Shaping a minibinder for a SiaC family protein

The starting design is a helical minibinder of 84 residues that rests mainly its fourth and fifth helices against the target, a SiaC family regulatory phosphoprotein domain-containing protein from Bacteroidota. All structures and binding effects here are computed rather than measured, reflecting how a structure prediction model judges the interface.

Target sequence: MKLTKLHIPESKRTPEIDFNPDNGMLILKGKSIPENATKVYEPILDWMKSYIKVAPEKTYLHFNLSYFNTASSIWMTRMVKVLSNIDDHEKLLTINIYFHVEEYDEMDDEDIQEAISMVLKVIDKATVSLGVKLFGIDDDGSILKERLILL

Starting binder: MISERKLKFAISQFSSDDKDFDSFFNNSSKSEKEIEEKIESALSSLSKEEVLEVLIALFLYNLQKGNKEIVKVVIRLFKKIKKQ

A model of the two together, with the target as the first chain:
């Protein structure tokens, strides 16, 4: 079955969702401070459960979020877990996380990079080839720095 | 995965929004040991796997906030629970 694009416009408290199943570009952009995170994210997670059955060769999940609350971070973890169930080790999943460059520069700490790798190993039972890219951005949204963390 | 009901309960131990979550940790002069004990107490009713899921979420949250000391404590707890 063909899965259609998921597009949800940005609101004051919730990000724009722009998920294209044909090219694997799955983008969240804006702020995520929902009062009811489950109402916002449960339908999105349900779409992703259908997506993994028809995922293309490469999937790029982008958390392009200027801010997110604790409830949102739990749903972000769930999205990664669902996508890790793409059942093909020849396919690629890249999780792209954006930070302001000041916070990004704090990640030069070797212990923090080790922690990111350790967290990724919790989903080590992934049936897809998984990696993480970190982006450092300025106030205009321009990418100043990036790094890749592979399992 | 942690059930939605258990997850909502675990989150409520920290507060209903991020301002209250930050105040959970922002008592001045708290040592890393005290922060660790508060997190362990707040999550004490959860299974090992549920604790690990919540710790991942706390890691991501505090990482984007630049809360390096809390990030270190969360990493230490994650390693401790993972090894049990």

On binder helix 4, Ile56, Phe59, Leu60 and Leu63 cover a largely nonpolar surface that includes target Phe68, Phe99 and Val119. On either side, binder Glu53 and Lys68 form salt bridges with target Arg78 and Glu106, respectively.

1. What do Lys72Arg, Ile75Ala, Phe78Leu and Lys82Arg do on helix 5? They are predicted to strengthen binding greatly, and this design becomes the current lead. The smaller Ala75 and Leu78 still meet target Ala115 and Val122, while Arg82 newly reaches that valine and Arg72 grazes target Asp111. The binder shifts, so slimmer side chains may let it settle better, though no single change can take the credit.

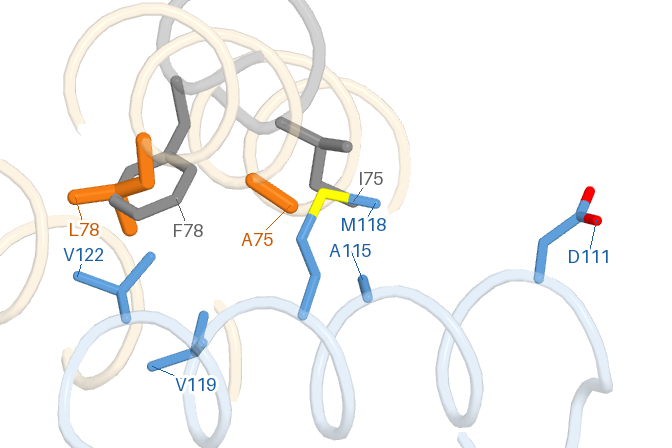
Ile75Ala and Phe78Leu, with old side chains gray, new ones orange, and target residues including Ala115 and Val122 blue. The close-ups each come from a single predicted structure, whose polar contacts are dashed; the description keeps to bonds found in a majority of the models.

2. How does the current lead respond to Lys19Gly in a loop, with Glu53Val and Ala57Tyr on helix 4? The variant is expected to be a much weaker binder. It cannot be placed reliably, so only the old contacts offer clues. Valine cannot keep the salt bridge to target Arg78, which is one plausible cost.

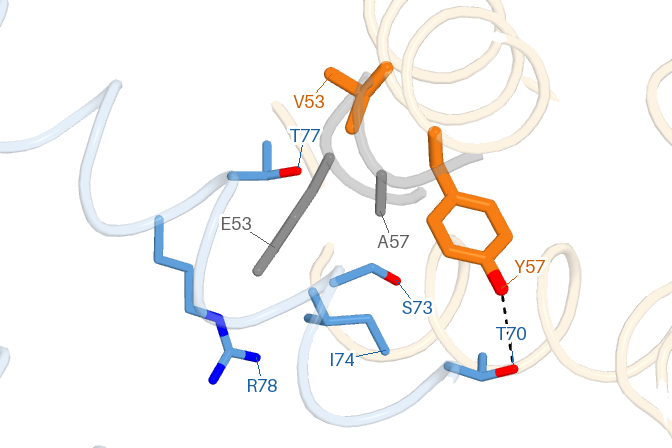
Ala57Tyr and Glu53Val beside target Ser73, Ile74 and Arg78.

3. What about Glu49Pro, Glu53Gln and Arg76Glu? This round is predicted to weaken binding sharply, leaving the binder's position uncertain. In the current lead, Glu49 and Glu53 pair with target Lys81 and Arg78. Both negative charges disappear, and proline may also distort helix 4.

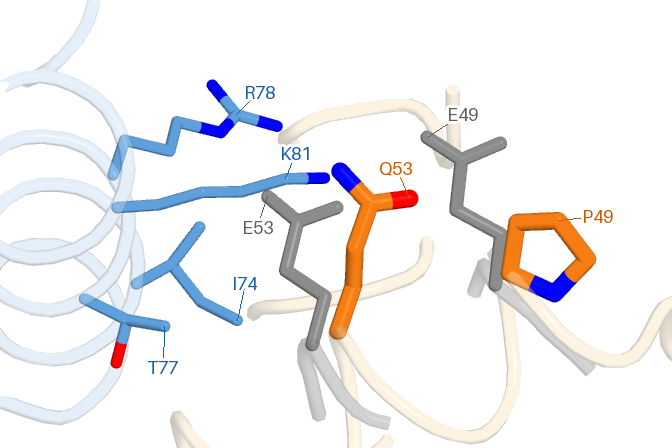
Glu53Gln and Glu49Pro, overlaid on the earlier pose, near target Arg78 and Lys81.

4. What follows from Ile2Pro and Glu4Leu near the N-terminus, plus Glu49Val and Glu53Lys? A far weaker binder is expected, with no dependable placement. The same two salt bridges become impossible, and Lys53 would face target Arg78, where like charges probably repel.

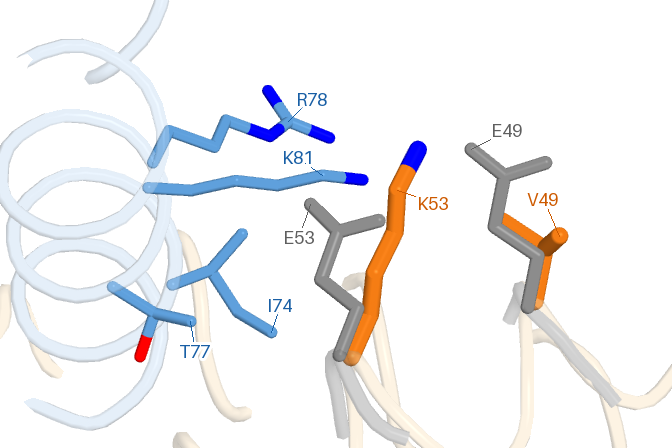
Glu53Lys and Glu49Val, overlaid on the earlier pose, near target Arg78 and Lys81.

5. How do Leu63His and Gln64Met on helix 4 fare with Leu78Ile and Lys79Glu on helix 5? They are predicted to weaken binding severely, and no clear arrangement emerges. Histidine may be too polar for target Phe99, Met107 and Ile116, which the leucine contacts. Methionine cannot reproduce glutamine's hydrogen bond to the backbone of target Phe68.

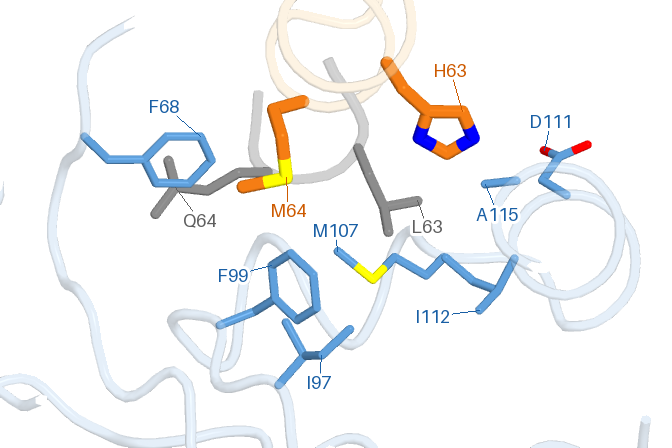
Leu63His and Gln64Met among target Phe68, Phe99 and Met107.

6. What happens with Ala57Phe, Leu63Met and Gly66Ala? Predicted binding is about the same, so the current lead stays. Phe57 still lies against target Ser73 and Ile74, and Met63 keeps nonpolar neighbors. Ala66, in the loop after helix 4, reaches target Phe99, Glu103 and Met107, yet the added contact brings no net gain.

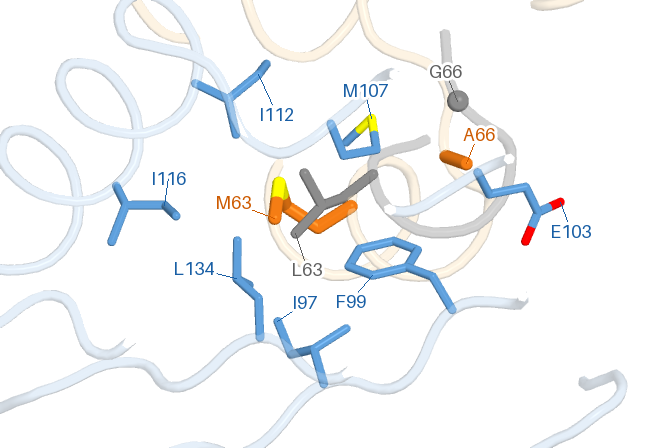
Leu63Met and Gly66Ala beside target Ile97, Phe99 and Met107.

7. Where do Val54Thr, Tyr61Asn and Leu78Lys take the design? It is expected to be a much weaker binder, and its docking is unresolved. In the current lead, Tyr61 covers target Asn69 and Thr70, and Leu78 meets target Val122. A short amide and a charged side chain probably serve these surfaces less well.

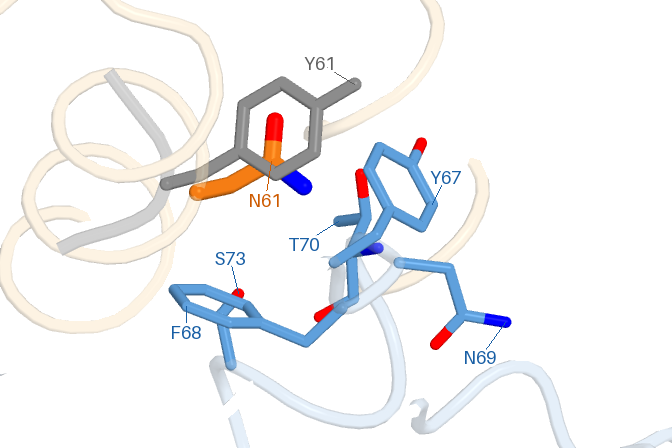
Tyr61Asn, overlaid on the earlier pose, near target Asn69 and Thr70.

8. What is the effect of Tyr61Leu, Gln64Gly and Lys68His? The set is predicted to weaken binding greatly. Leu61 retains tyrosine's neighbors, but Gly64 loses the hydrogen bond to target Phe68. On helix 5, His68 gives up lysine's current salt bridge to target Asp109 and its hydrogen bond to the backbone of target Glu106. These polar losses may explain the drop.

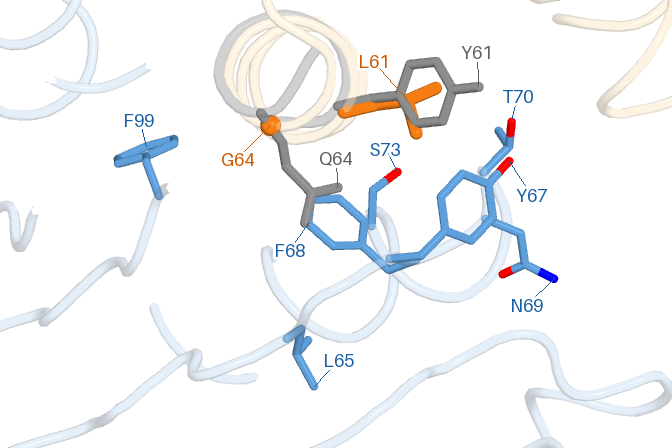
Tyr61Leu and Gln64Gly beside target Phe68, Asn69 and Thr70.

9. What comes of Glu49Lys, Lys68Glu and Arg82His? The result is expected to be a far weaker binder, without a trustworthy model of the complex. Two salt bridges likely turn into repulsions, since binder Lys49 would face target Lys81 and binder Glu68 would face target Asp109.

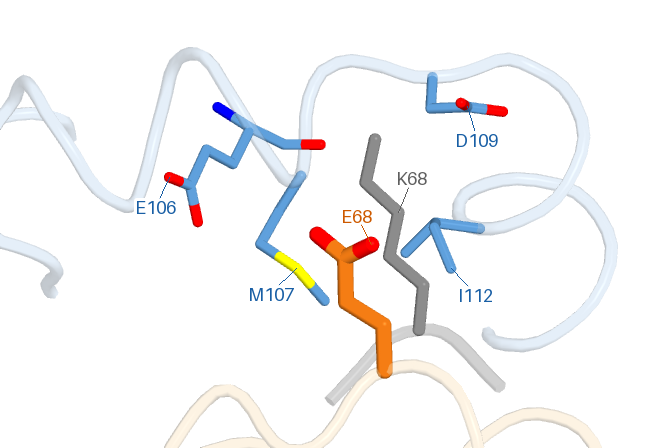
Lys68Glu, overlaid on the earlier pose, near target Glu106 and Asp109.

10. How about Phe59Tyr, Lys68His and Val71Phe? These changes are predicted to weaken binding sharply, and the fit is uncertain. Tyrosine adds a hydroxyl beside the nonpolar target residues Ala115, Ile116 and Val119, while Phe71 may crowd target Ile112. Histidine, shorter and mostly neutral, is probably a poor substitute for lysine.

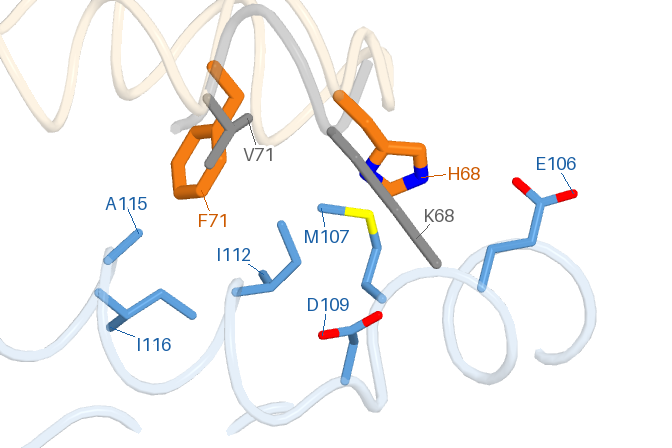
Lys68His and Val71Phe, overlaid on the earlier pose, near target Asp109 and Ile112.

11. What if Glu4Leu and Leu7Arg on helix 1 accompany Lys68His and Leu78Tyr? A much weaker binder is expected. The helix 1 positions lose their hold on target Thr38 and Ile74, although Tyr78 still meets target Val122. His68 again lacks the bridge to target Asp109, which suggests that charge matters here without isolating its effect.

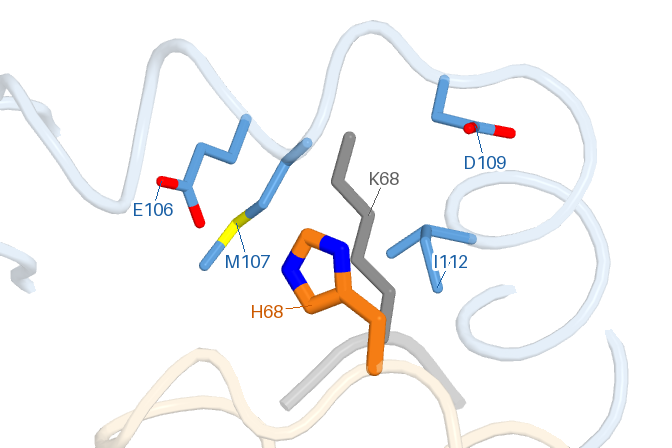
Lys68His beside target Glu106, Asp109 and Ile112.

12. How do Asp20Asn, Gln64Leu and Arg82Trp compare with the current lead? They are predicted to weaken binding. Loop residue 20 loses hydrogen bonds to target Tyr67 and Thr70, and Leu64 touches target Phe68 without bonding to its backbone. Trp82 spreads over target Met118, Lys121 and Val122, apparently without making up the difference.

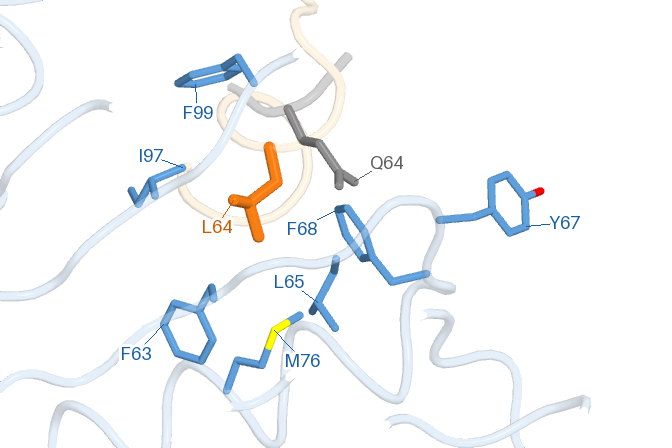
Gln64Leu beside target Phe68 and Ile97.

13. What do Val54Trp, Phe59Arg and Lys65Tyr do along helix 4? They are predicted to weaken binding severely, with no convincing orientation for the binder. Arg59 is a likely contributor, as it would put a charge where phenylalanine covers target Ala115, Ile116 and Val119. The other two positions make only glancing contact in the current lead.

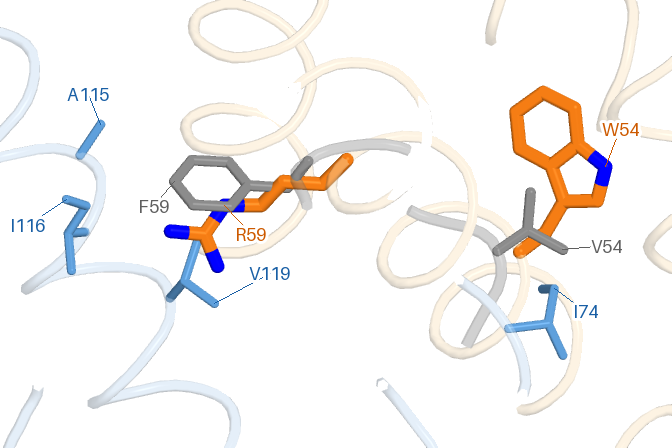
Phe59Arg and Val54Trp, overlaid on the earlier pose, near target Ile74, Ile116 and Val119.

14. What results from Ile2Glu, Leu7Phe, Glu53Leu and Ala75Glu? This is expected to be a far weaker binder. The binder moves, and Leu53 lies against target Thr77 and Val122 instead of pairing with target Arg78. Binder Glu4 picks up that arginine, seemingly without compensating, while Glu75 loses alanine's fit against target Ala115.

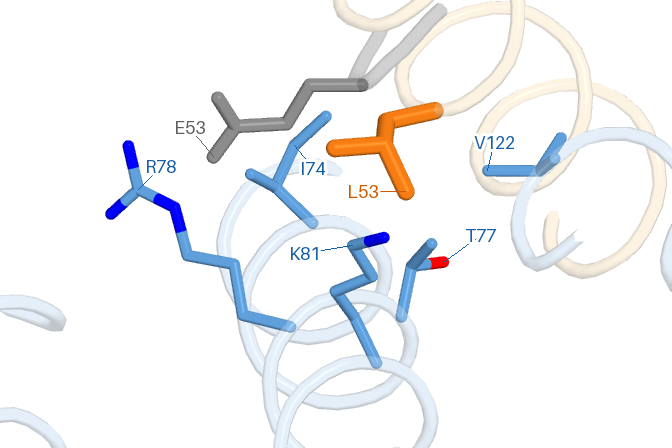
Glu53Leu among target Thr77, Arg78 and Val122.

15. How does a round of Ile11Ser, Leu52Phe, Leu60Met and Arg76Glu turn out? It is predicted to weaken binding. On helix 4, Met60 adds contact with target Phe63 and Thr77. Phe52 gains target Val122 as binder Leu78 loses it, and Ser11 only skims target Thr70, where isoleucine rested. These mixed contacts do not clearly explain the result.

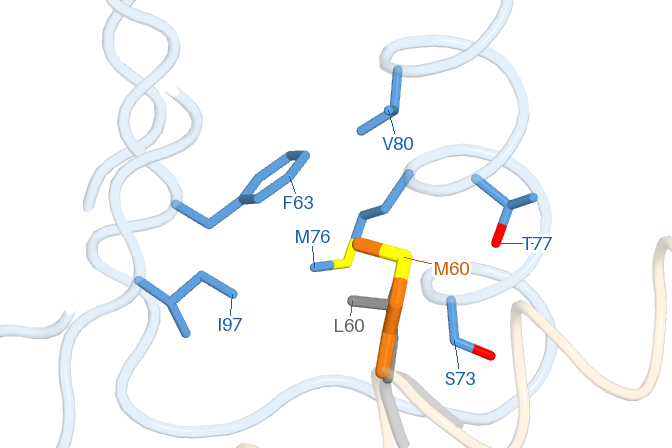
Leu60Met beside target Phe63, Met76 and Thr77.

16. What happens with Gln13Lys, Leu60Phe and Gly66Leu? They are predicted to strengthen binding, and all three are kept. Where Leu60 meets only target Met76, Phe60 also reaches target Phe63, Phe68 and Val80. Leu66 covers target Phe99, Glu103 and Met107, while Lys13 makes no lasting contact. Fuller nonpolar packing probably helps, though the individual contributions are not separated.

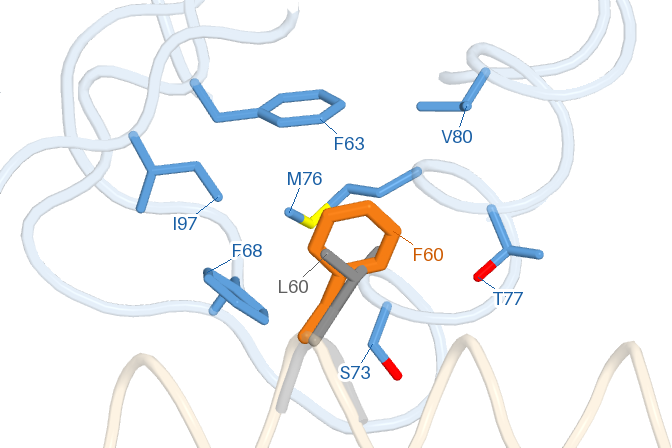
Leu60Phe among target Phe63, Phe68, Met76 and Val80.

The best design overall carries the changes from rounds 1 and 16. Its interface is modelled with confidence, and it is expected to be a much stronger binder than the start.

Final binder: MISERKLKFAISKFSSDDKDFDSFFNNSSKSEKEIEEKIESALSSLSKEEVLEVLIALFFYNLQKLNKEIVRVVARLLKKIRKQ

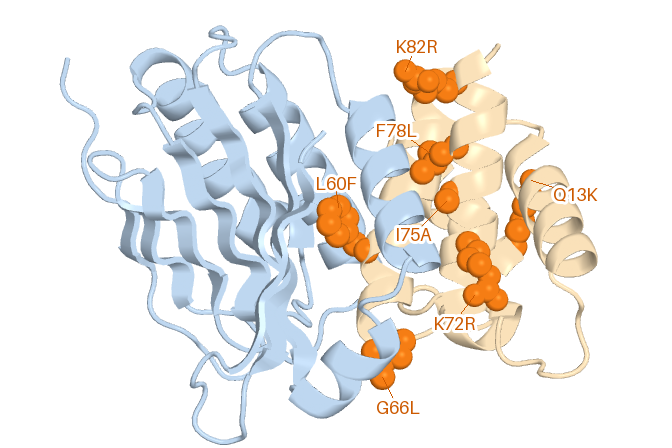
The final complex, with the target pale blue, the binder pale orange and side chains that differ from the start as orange spheres.

For this target, the predictions favor a nonpolar center on binder helix 4: Phe60 in the pocket around target Phe63 and Met76, Ile56 and Phe59 against target Val119, and Leu63 near target Phe99, joined by Leu66 from the loop. On helix 5, they favor compact side chains, with Val71, Ala75 and Leu78 meeting target Ile112, Ala115 and Val122.

Around that center, they favor complementary charges: binder Glu53 toward target Arg78, Lys68 toward target Asp109, and possibly Glu49 toward target Lys81. Binder Tyr61 and Gln64 also seem worth keeping beside target Asn69 and Phe68, although glutamine's hydrogen bond is absent from the final model. Because changes always come in groups, these preferences are inferences. The predictions argue against removing or reversing the flanking charges, putting polar groups on the nonpolar face, and assuming that extra contact alone improves a design.